The target was a nucleotidyltransferase domain-containing protein from Thermodesulfobacteriota.

Target sequence: MGLPEDLRRQLEAYFAEKEGVRRVILFGSRATSQATCRSDVDLLIVIDEKLPYLERLEKFCDLLLKFPTFEWDLLVWTEEELSKGKDRPFMREILKEGQVIYEREEKS

Starting nanobody, numbered sequentially along the chain: QVQLVESGGGLVQPGGSLRLSCAASGFTVSSYAMAWFRQAPGKEREGVSWLNILTGTTTYVDSVKDRFTISRHNANNTVYLQMNMLKPEDTAIYYCAAGGGLRASGIEDFYLYWGQGTQVTVSS

The two are predicted to dock like this:
């Protein structure tokens, strides 16, 4: 089920322009077949940099302004924090059942 | 640097009241999801009450509804938990938690910052 197709494309472009975003995972009801148009958009945003938490929120708060018709719930974690928290019950569910909606290309 | 410091715990008789305080530094409490959790001896830590950062809406676990009140006071950058009609089952270490998302929840996995906890003991 997931997101409206135009919103998905807009989010991909939005996150591609944000520096330091590793990947974004949709979770909650929109990541399952249970979503409605009134469901929250729940995102786990994984970043490279160890930013103070206030700076993380400031980095993404414009999402709410650009897409005001949606209700957003944003978790912004570093790769390191995700690694430490991945075994927490709810985080395991997000990582198991969530949909990756953006992932940065790696060059190697 | 973000810091949360709880205070106000103690020993109280059943039916009594306590007010817990969570003093925050390094951020503004009006700008973060804020929550109280508790952990009773031998039990998992559980959400007690939480504040939505966007709306200010308060939520309570059923076992404390109508007895506990969460509030925030922006002028002193502090969140409170007023606990009335205390019962022995309310005996726990109470923790203040912040961050992790724009919206508050009772799921501890979402909170990045935690205080050290304050003991509340309800005993006759």
């Amino acid at each position: 089920m997931g997101l409206p197709e135009d919103l998905r494309r807009q989010l991909e472009a939005y996150f591609a322009e944000k520096e330091g975003v590793r990947r974004v995972i949709l979770f909650g009801s929109r990541a399952t077949s249970q979503a409605t148009c009134r469901s929250d958009v729940d995102l786990l945003i994984v970043i490279d940099e160890k930013l103070p938490y206030l700076e993380r929120l400031e980095k993404f708060c414009d999402l709410l302004l650009k897409f005001p018709t949606f209700e957003w719930d944003l978790l912004v974690w570093t790769e390191e924090e995700l690694s430490k928290g991945k075994d927490r019950p709810f985080m395991r569910e997000i990582l198991k059942e969530g949909q990756v909606i953006y992932e940065r290309e790696e060059k190697s | 640097q973000v810091q949360l410091v709880e205070s106000g715990g103690g020993l109280v008789q059943p039916g009594g009241s306590l007010r817990l305080s969570c003093a925050a530094s390094g951020f503004t409490v009006s700008s973060y999801a804020m929550a109280w959790f508790r952990q009773a001896p031998g039990k998992e830590r559980e959400g007690v009450s939480w504040l939505n950062i966007l709306t200010g809406t308060t939520t309570y676990v059923d076992s404390v509804k109508d007895r506990f009140t969460i509030s925030r006071h922006n002028a002193n950058n502090t969140v409170y938990l007023q606990m009335n009609m205390l019962k022995p089952e309310d005996t726990a270490i109470y923790y203040c938690a912040a961050g992790g998302g724009l919206r508050a929840s009772g799921i501890e996995d979402f909170y990045l910052y935690w205080g050290q906890g304050t003991q509340v003991t309800v005993s006759s």

All structures and outcomes here were computed from models of the binding interface, not measured.

The first step was D109->Q + L112->I, both in the binder's CDR3. D109 had rested against the target's R88 and F90 and hydrogen-bonded to both, while L112 lay against its Y53 and W77. The prediction for this pair was that binding went down. No reliable pose emerged, and either the lost charge or the altered branching could have been responsible.

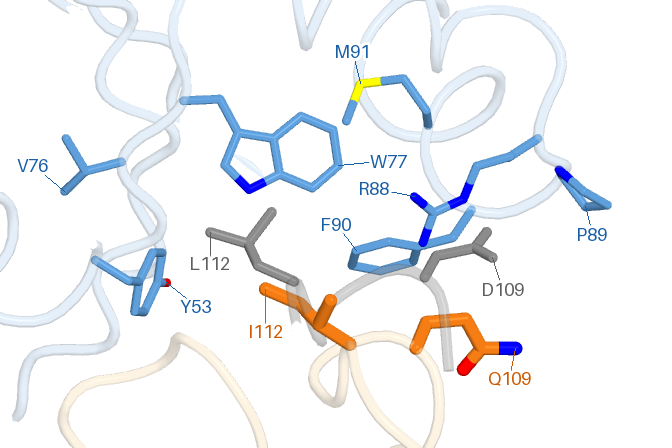
D109->Q + L112->I near target Y53, W77, R88 and F90, with old side chains in gray, new ones in orange and target residues in blue. Only one of the repeated predictions is pictured each time, with dashes for its possible hydrogen bonds; some don't hold up in repeat predictions, and the text doesn't count them.

Next came L102->G + D109->Y. In CDR3, L102 had touched the target's L64 and L74 and paired with the L74 backbone, while D109 held R88 and F90. Adding these replacements was expected to make binding weaker. The model could not place the variant with confidence. Removing a hydrophobic anchor and swapping a small acid for a ring were both plausible causes.

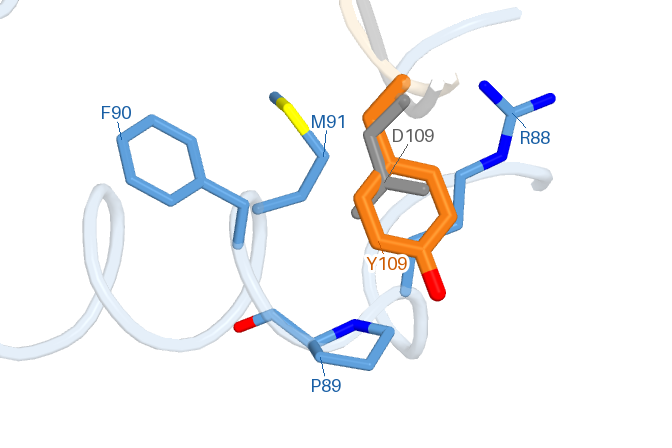
D109->Y overlaid on the earlier pose, near target R88 and F90.

Y32->W enlarged a CDR1 ring that lay against the target's helical Y53. It yielded a predicted binder equivalent to the working design and was not kept. W32 still met Y53, and the binder's L102 picked up target L57, so the extra bulk seemed tolerated without being useful.

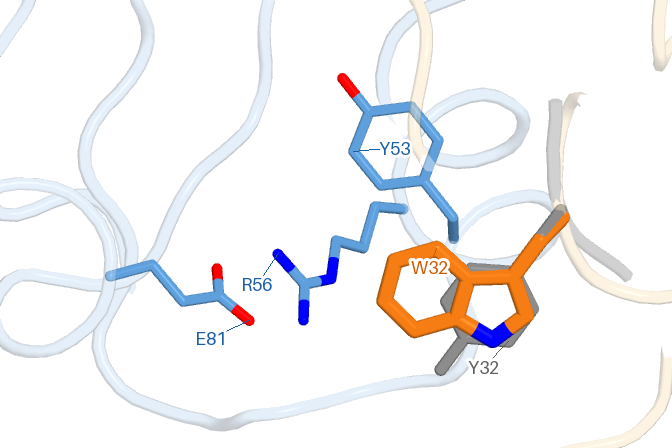
Y32->W near target Y53, R56 and E81, with the old binder overlaid on the new pose.

G100->R + R103->Y changed two CDR3 residues. The G100 backbone had hydrogen-bonded to target Y53, and R103 had formed salt bridges with target D40 and E71 while lying against D73. Relative to the working design, the pair made a poorer predicted binder. Its pose was uncertain, perhaps through crowding at 100 or loss of the charge facing the acidic patch.

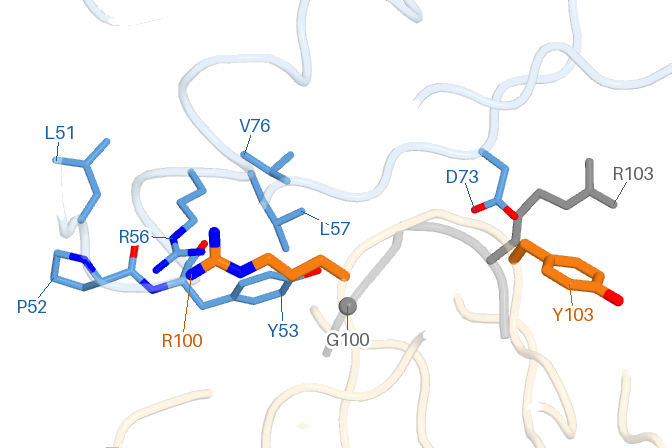
G100->R + R103->Y overlaid on the earlier pose, near target Y53, R56 and D73.

G100->R + Y113->R combined the same replacement of the glycine bonded to target Y53 with one at a CDR3 tyrosine that had no lasting target contact. The variant's modelled binding was judged worse. It had no dependable pose either, which cast suspicion on R100 without clearing R113.

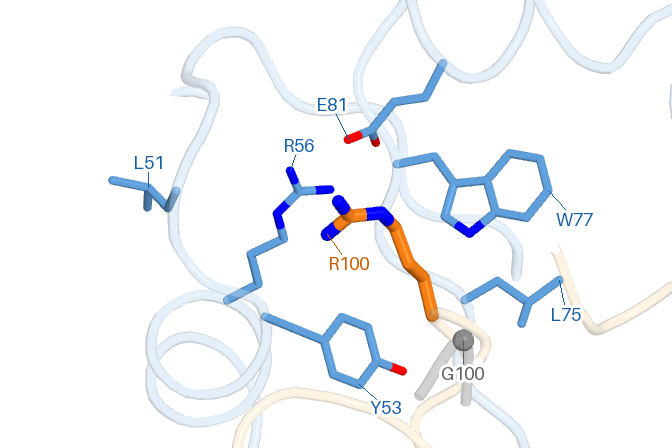
G100->R near target Y53, L75 and W77.

In R103->K + Y111->Q, the binder's arginine had engaged the target's acidic patch, whereas its Y111 only grazed target R88. The computed call was that binding fell. No clear pose was found although the positive charge remained. Lysine may have lacked arginine's reach and flat bonding group, but Q111 could also have been the cause.

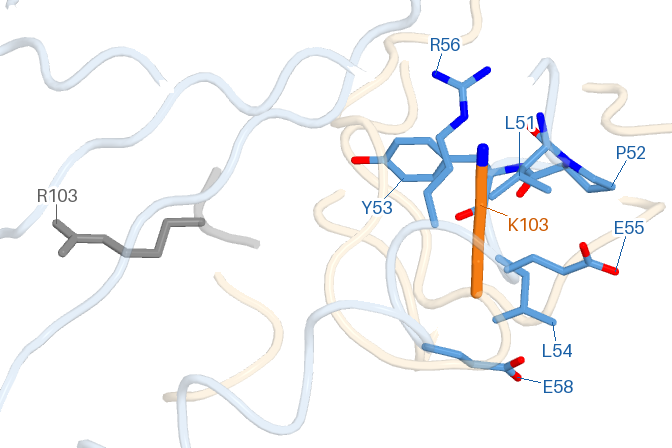
R103->K overlaid on the earlier pose, with target Y53, E55 and E58.

Y32->L + G101->Y replaced the CDR1 ring on target Y53 and a CDR3 glycine that brushed Y53 and the D73 to L75 strand. Adding the pair was predicted to weaken binding. The binder had no settled placement, possibly because a tyrosine was too large beside that strand, though the two effects could not be separated.

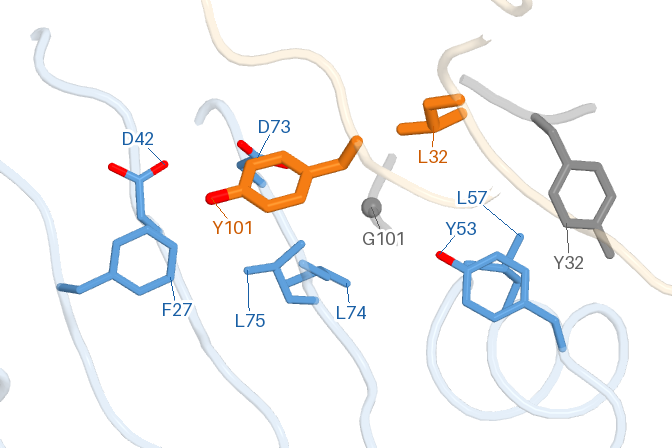
Y32->L + G101->Y overlaid on the earlier pose, near target Y53, D73 and L75.

G100->S put a small side chain on the binder residue whose backbone bonded to target Y53. Applied alone, it yielded a looser binder in the prediction. Even serine left the pose unresolved, suggesting that this spot needed glycine's minimal size or its unusual backbone angles.

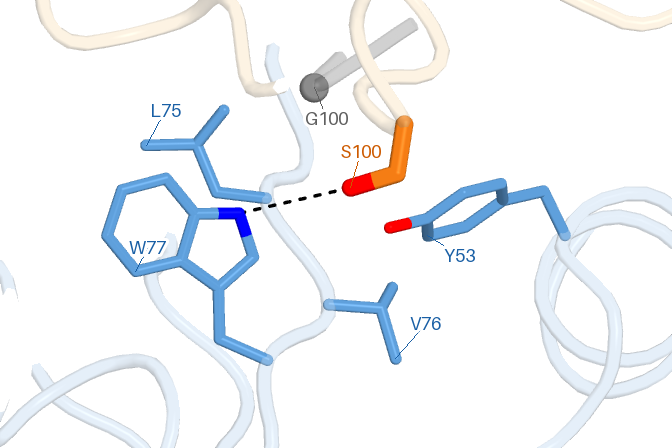
G100->S near target Y53, L75 and W77.

G101->P altered the neighboring glycine, which only skimmed the target's Y53, D73, L74 and L75. Relative to the working design, it made a better predicted binder and was carried forward. P101 sat against L75. The binder's L102 also gained a backbone hydrogen bond to target D73, its F110 reached M91, and its S31 met L54. Proline probably supplied a compact nonpolar surface while steadying the loop along the strand.

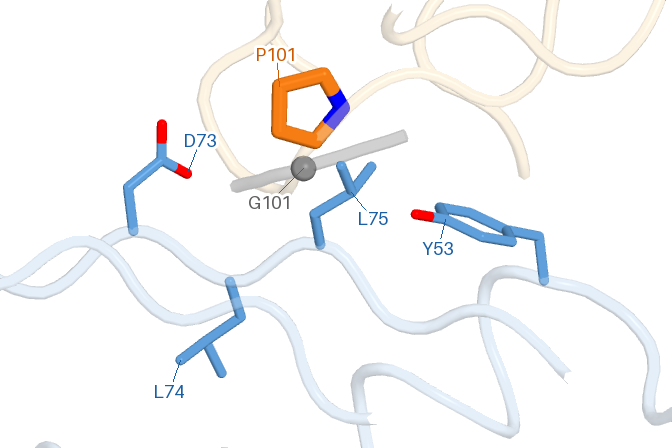
G101->P near target Y53, D73, L74 and L75.

F110->Y added a hydroxyl to a CDR3 ring nestled among the target's F27, L75, F90, M91 and I94. Against the working design, its predicted binding was judged worse. Y110 kept F27, L75 and F90 but lost M91 and I94, and the binder's I107 came off F90. The greasy pocket apparently had no good place for a polar tip.

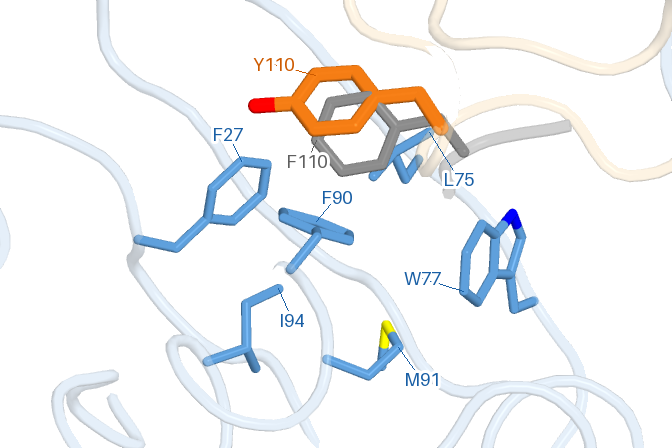
F110->Y near target F27, L75, F90, M91 and I94.

R103->I replaced the binder arginine that paired with target D40 and E71 and lay along D73. The prediction was that binding dropped sharply. No trustworthy pose remained, most likely because a short hydrocarbon could offer nothing to those carboxylates.

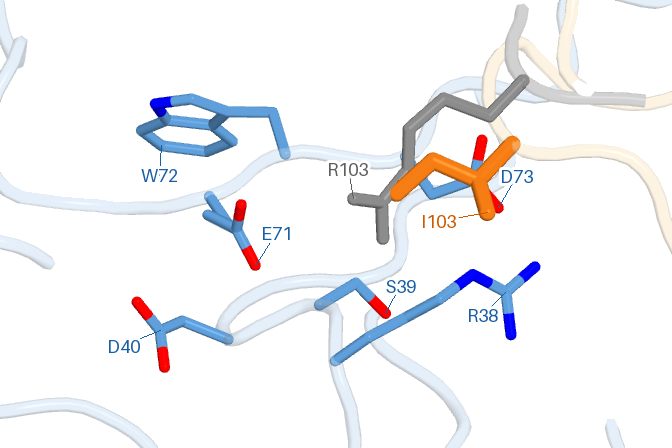
R103->I near target D40, E71 and D73.

L112->Y changed the CDR3 leucine that by then touched the target's Y53, W77 and E81. Adding it was expected to make binding much weaker. The model found no convincing arrangement, and the rigid ring may have been too big for the space among those residues.

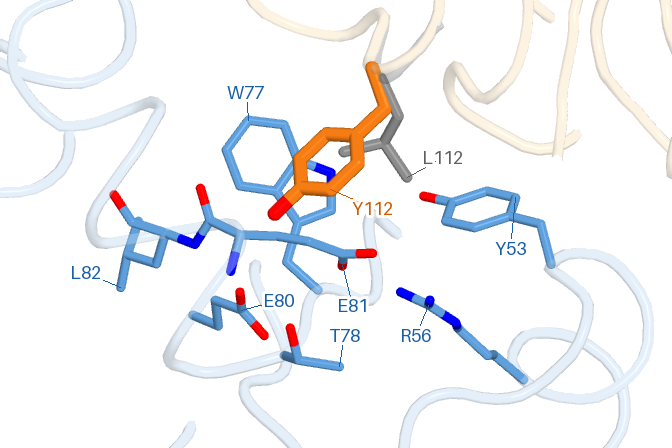
L112->Y overlaid on the earlier pose, near target Y53, W77 and E81.

Y113->K involved the next binder residue, which had no persistent contact with the target. It yielded a far looser predicted binder, with no secure pose. The contacts did not explain this, though the tyrosine may have supported the base of CDR3.

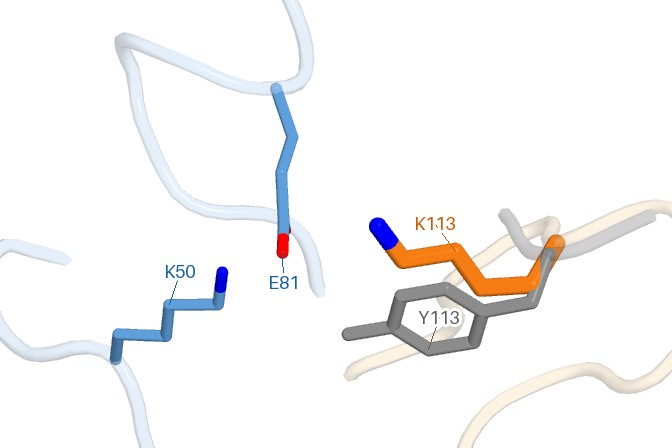
Y113->K overlaid on the earlier pose, with target K50 and E81.

A33->T + L102->M paired a CDR1 alanine that made no regular contact with the CDR3 leucine that touched target L57 and L74 and bonded through its backbone to D73 and L74. Relative to the working design, the pair made a better modelled binder, and both were kept. M102 preserved those contacts and reached W72, while T33 grazed Y53 and L57. The binder's S31 traded its packing on L54 for backbone bonds to Y53 and L54, and its Y32 met P52. Methionine's flexible reach or a reseated CDR1 could each have helped.

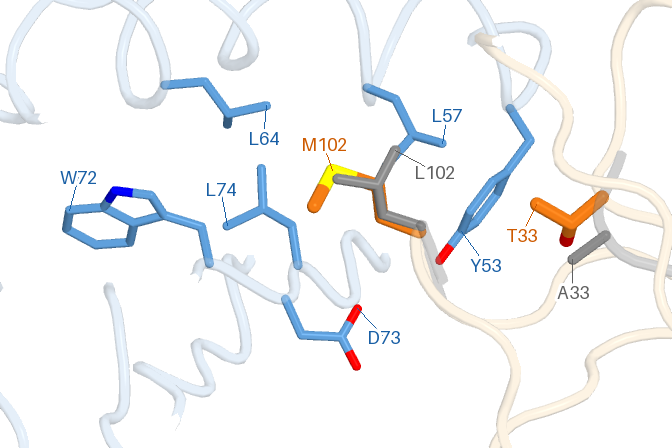
A33->T + L102->M near target Y53, L57, W72 and L74.

Y32->M + G106->D replaced the CDR1 ring on target P52 and Y53 and a CDR3 glycine with no stable contact. The variant's computed binding was judged better, and it became the working design. M32 touched only Y53, D106 made no steady contact, and the binder's S31 lost its bond to Y53. The contacts did not account for the gain, and neither replacement could be credited alone.

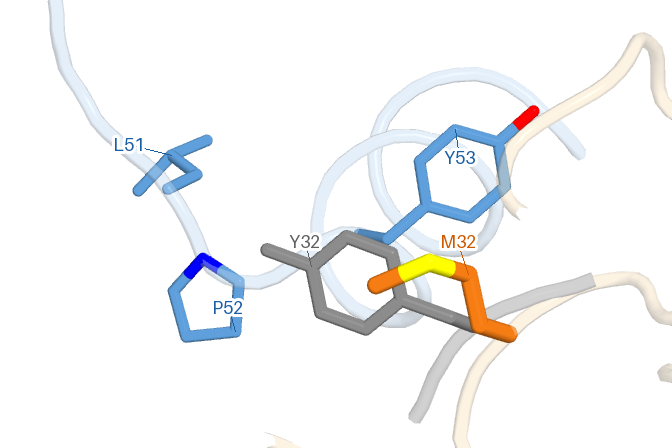
Y32->M near target L51, P52 and Y53.

P101->I exchanged the binder's proline on target L75 for a branched side chain. The predicted effect on binding was about flat, so proline stayed. I101 touched F27, D73, L74 and L75, but the binder's M102 lost the target L64 contact it had by then acquired. Wider packing may have been offset by that loss or by a less rigid loop.

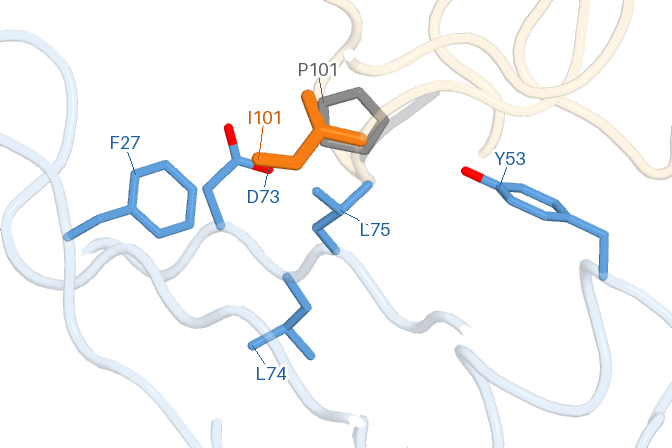
P101->I near target F27, D73, L74 and L75.

P101->F + M102->K changed the same proline along with the methionine lying on target L64, W72 and L74. Adding both was predicted to weaken binding greatly. The pose could not be determined reliably. A bulky ring beside the strand and a charge in a hydrophobic patch were both likely liabilities.

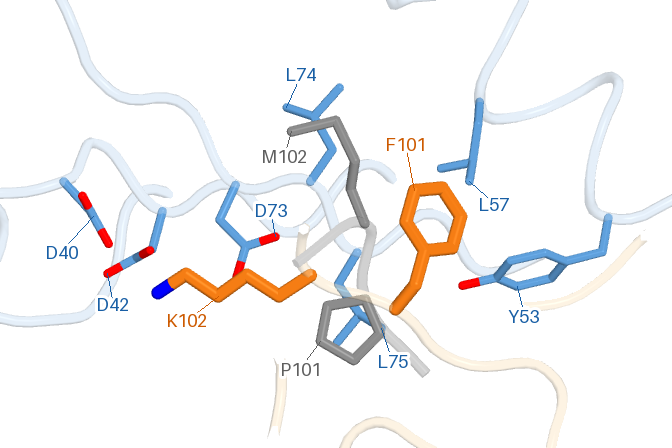
P101->F + M102->K overlaid on the earlier pose, near target L57, D73, L74 and L75.

S31->N + G100->D altered two binder residues that bonded through their backbones, to target L54 and Y53 respectively. The pair yielded a much looser binder in the model. The lack of a credible pose matched every other replacement of G100, although N31 was never tested alone.

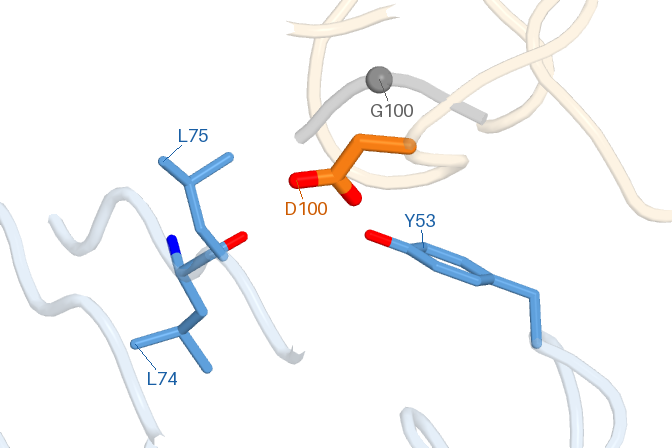
G100->D near target Y53, L74 and L75.

The best design carried Y32->M + A33->T + G101->P + L102->M + G106->D. It had a confidently modelled interface and was predicted to bind far better than the start.

Final sequence: QVQLVESGGGLVQPGGSLRLSCAASGFTVSSMTMAWFRQAPGKEREGVSWLNILTGTTTYVDSVKDRFTISRHNANNTVYLQMNMLKPEDTAIYYCAAGGPMRASDIEDFYLYWGQGTQVTVSS

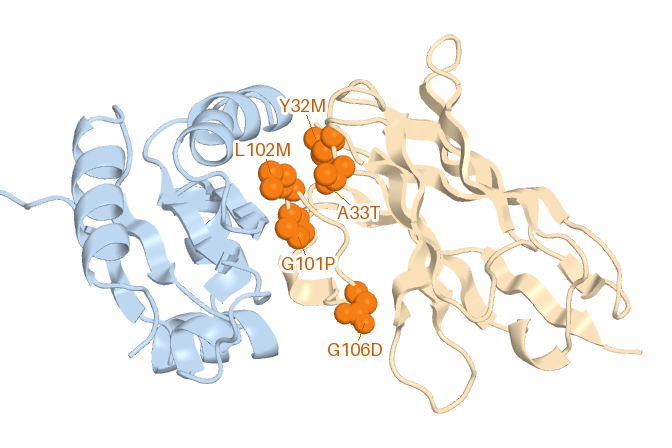
The final complex, with the target in pale blue, the binder in pale orange and side chains that differ from the start as orange spheres.

Overall, the predictions favored a CDR3 lying along the target's E71 to L75 strand. That meant glycine at binder position 100, proline or isoleucine at 101, a flexible hydrophobe such as methionine at 102 with its backbone bonded to the strand, and arginine at 103 facing E71 and D73. Further along, the favored design kept D109 at target R88 and F90, phenylalanine at 110 in the hydrophobic pocket, and leucine at 112 against W77. In CDR1, tyrosine, tryptophan and methionine at 32 could all cover target Y53.

The predictions argued against side chains at 100, loss of the arginine at 103, a hydroxyl at 110, tyrosine at 112 and a positive charge in place of Y113. Aromatic rings at 101, glycine or lysine at 102, and replacements of D109 also looked unfavorable, though these were seen only in combination with other changes.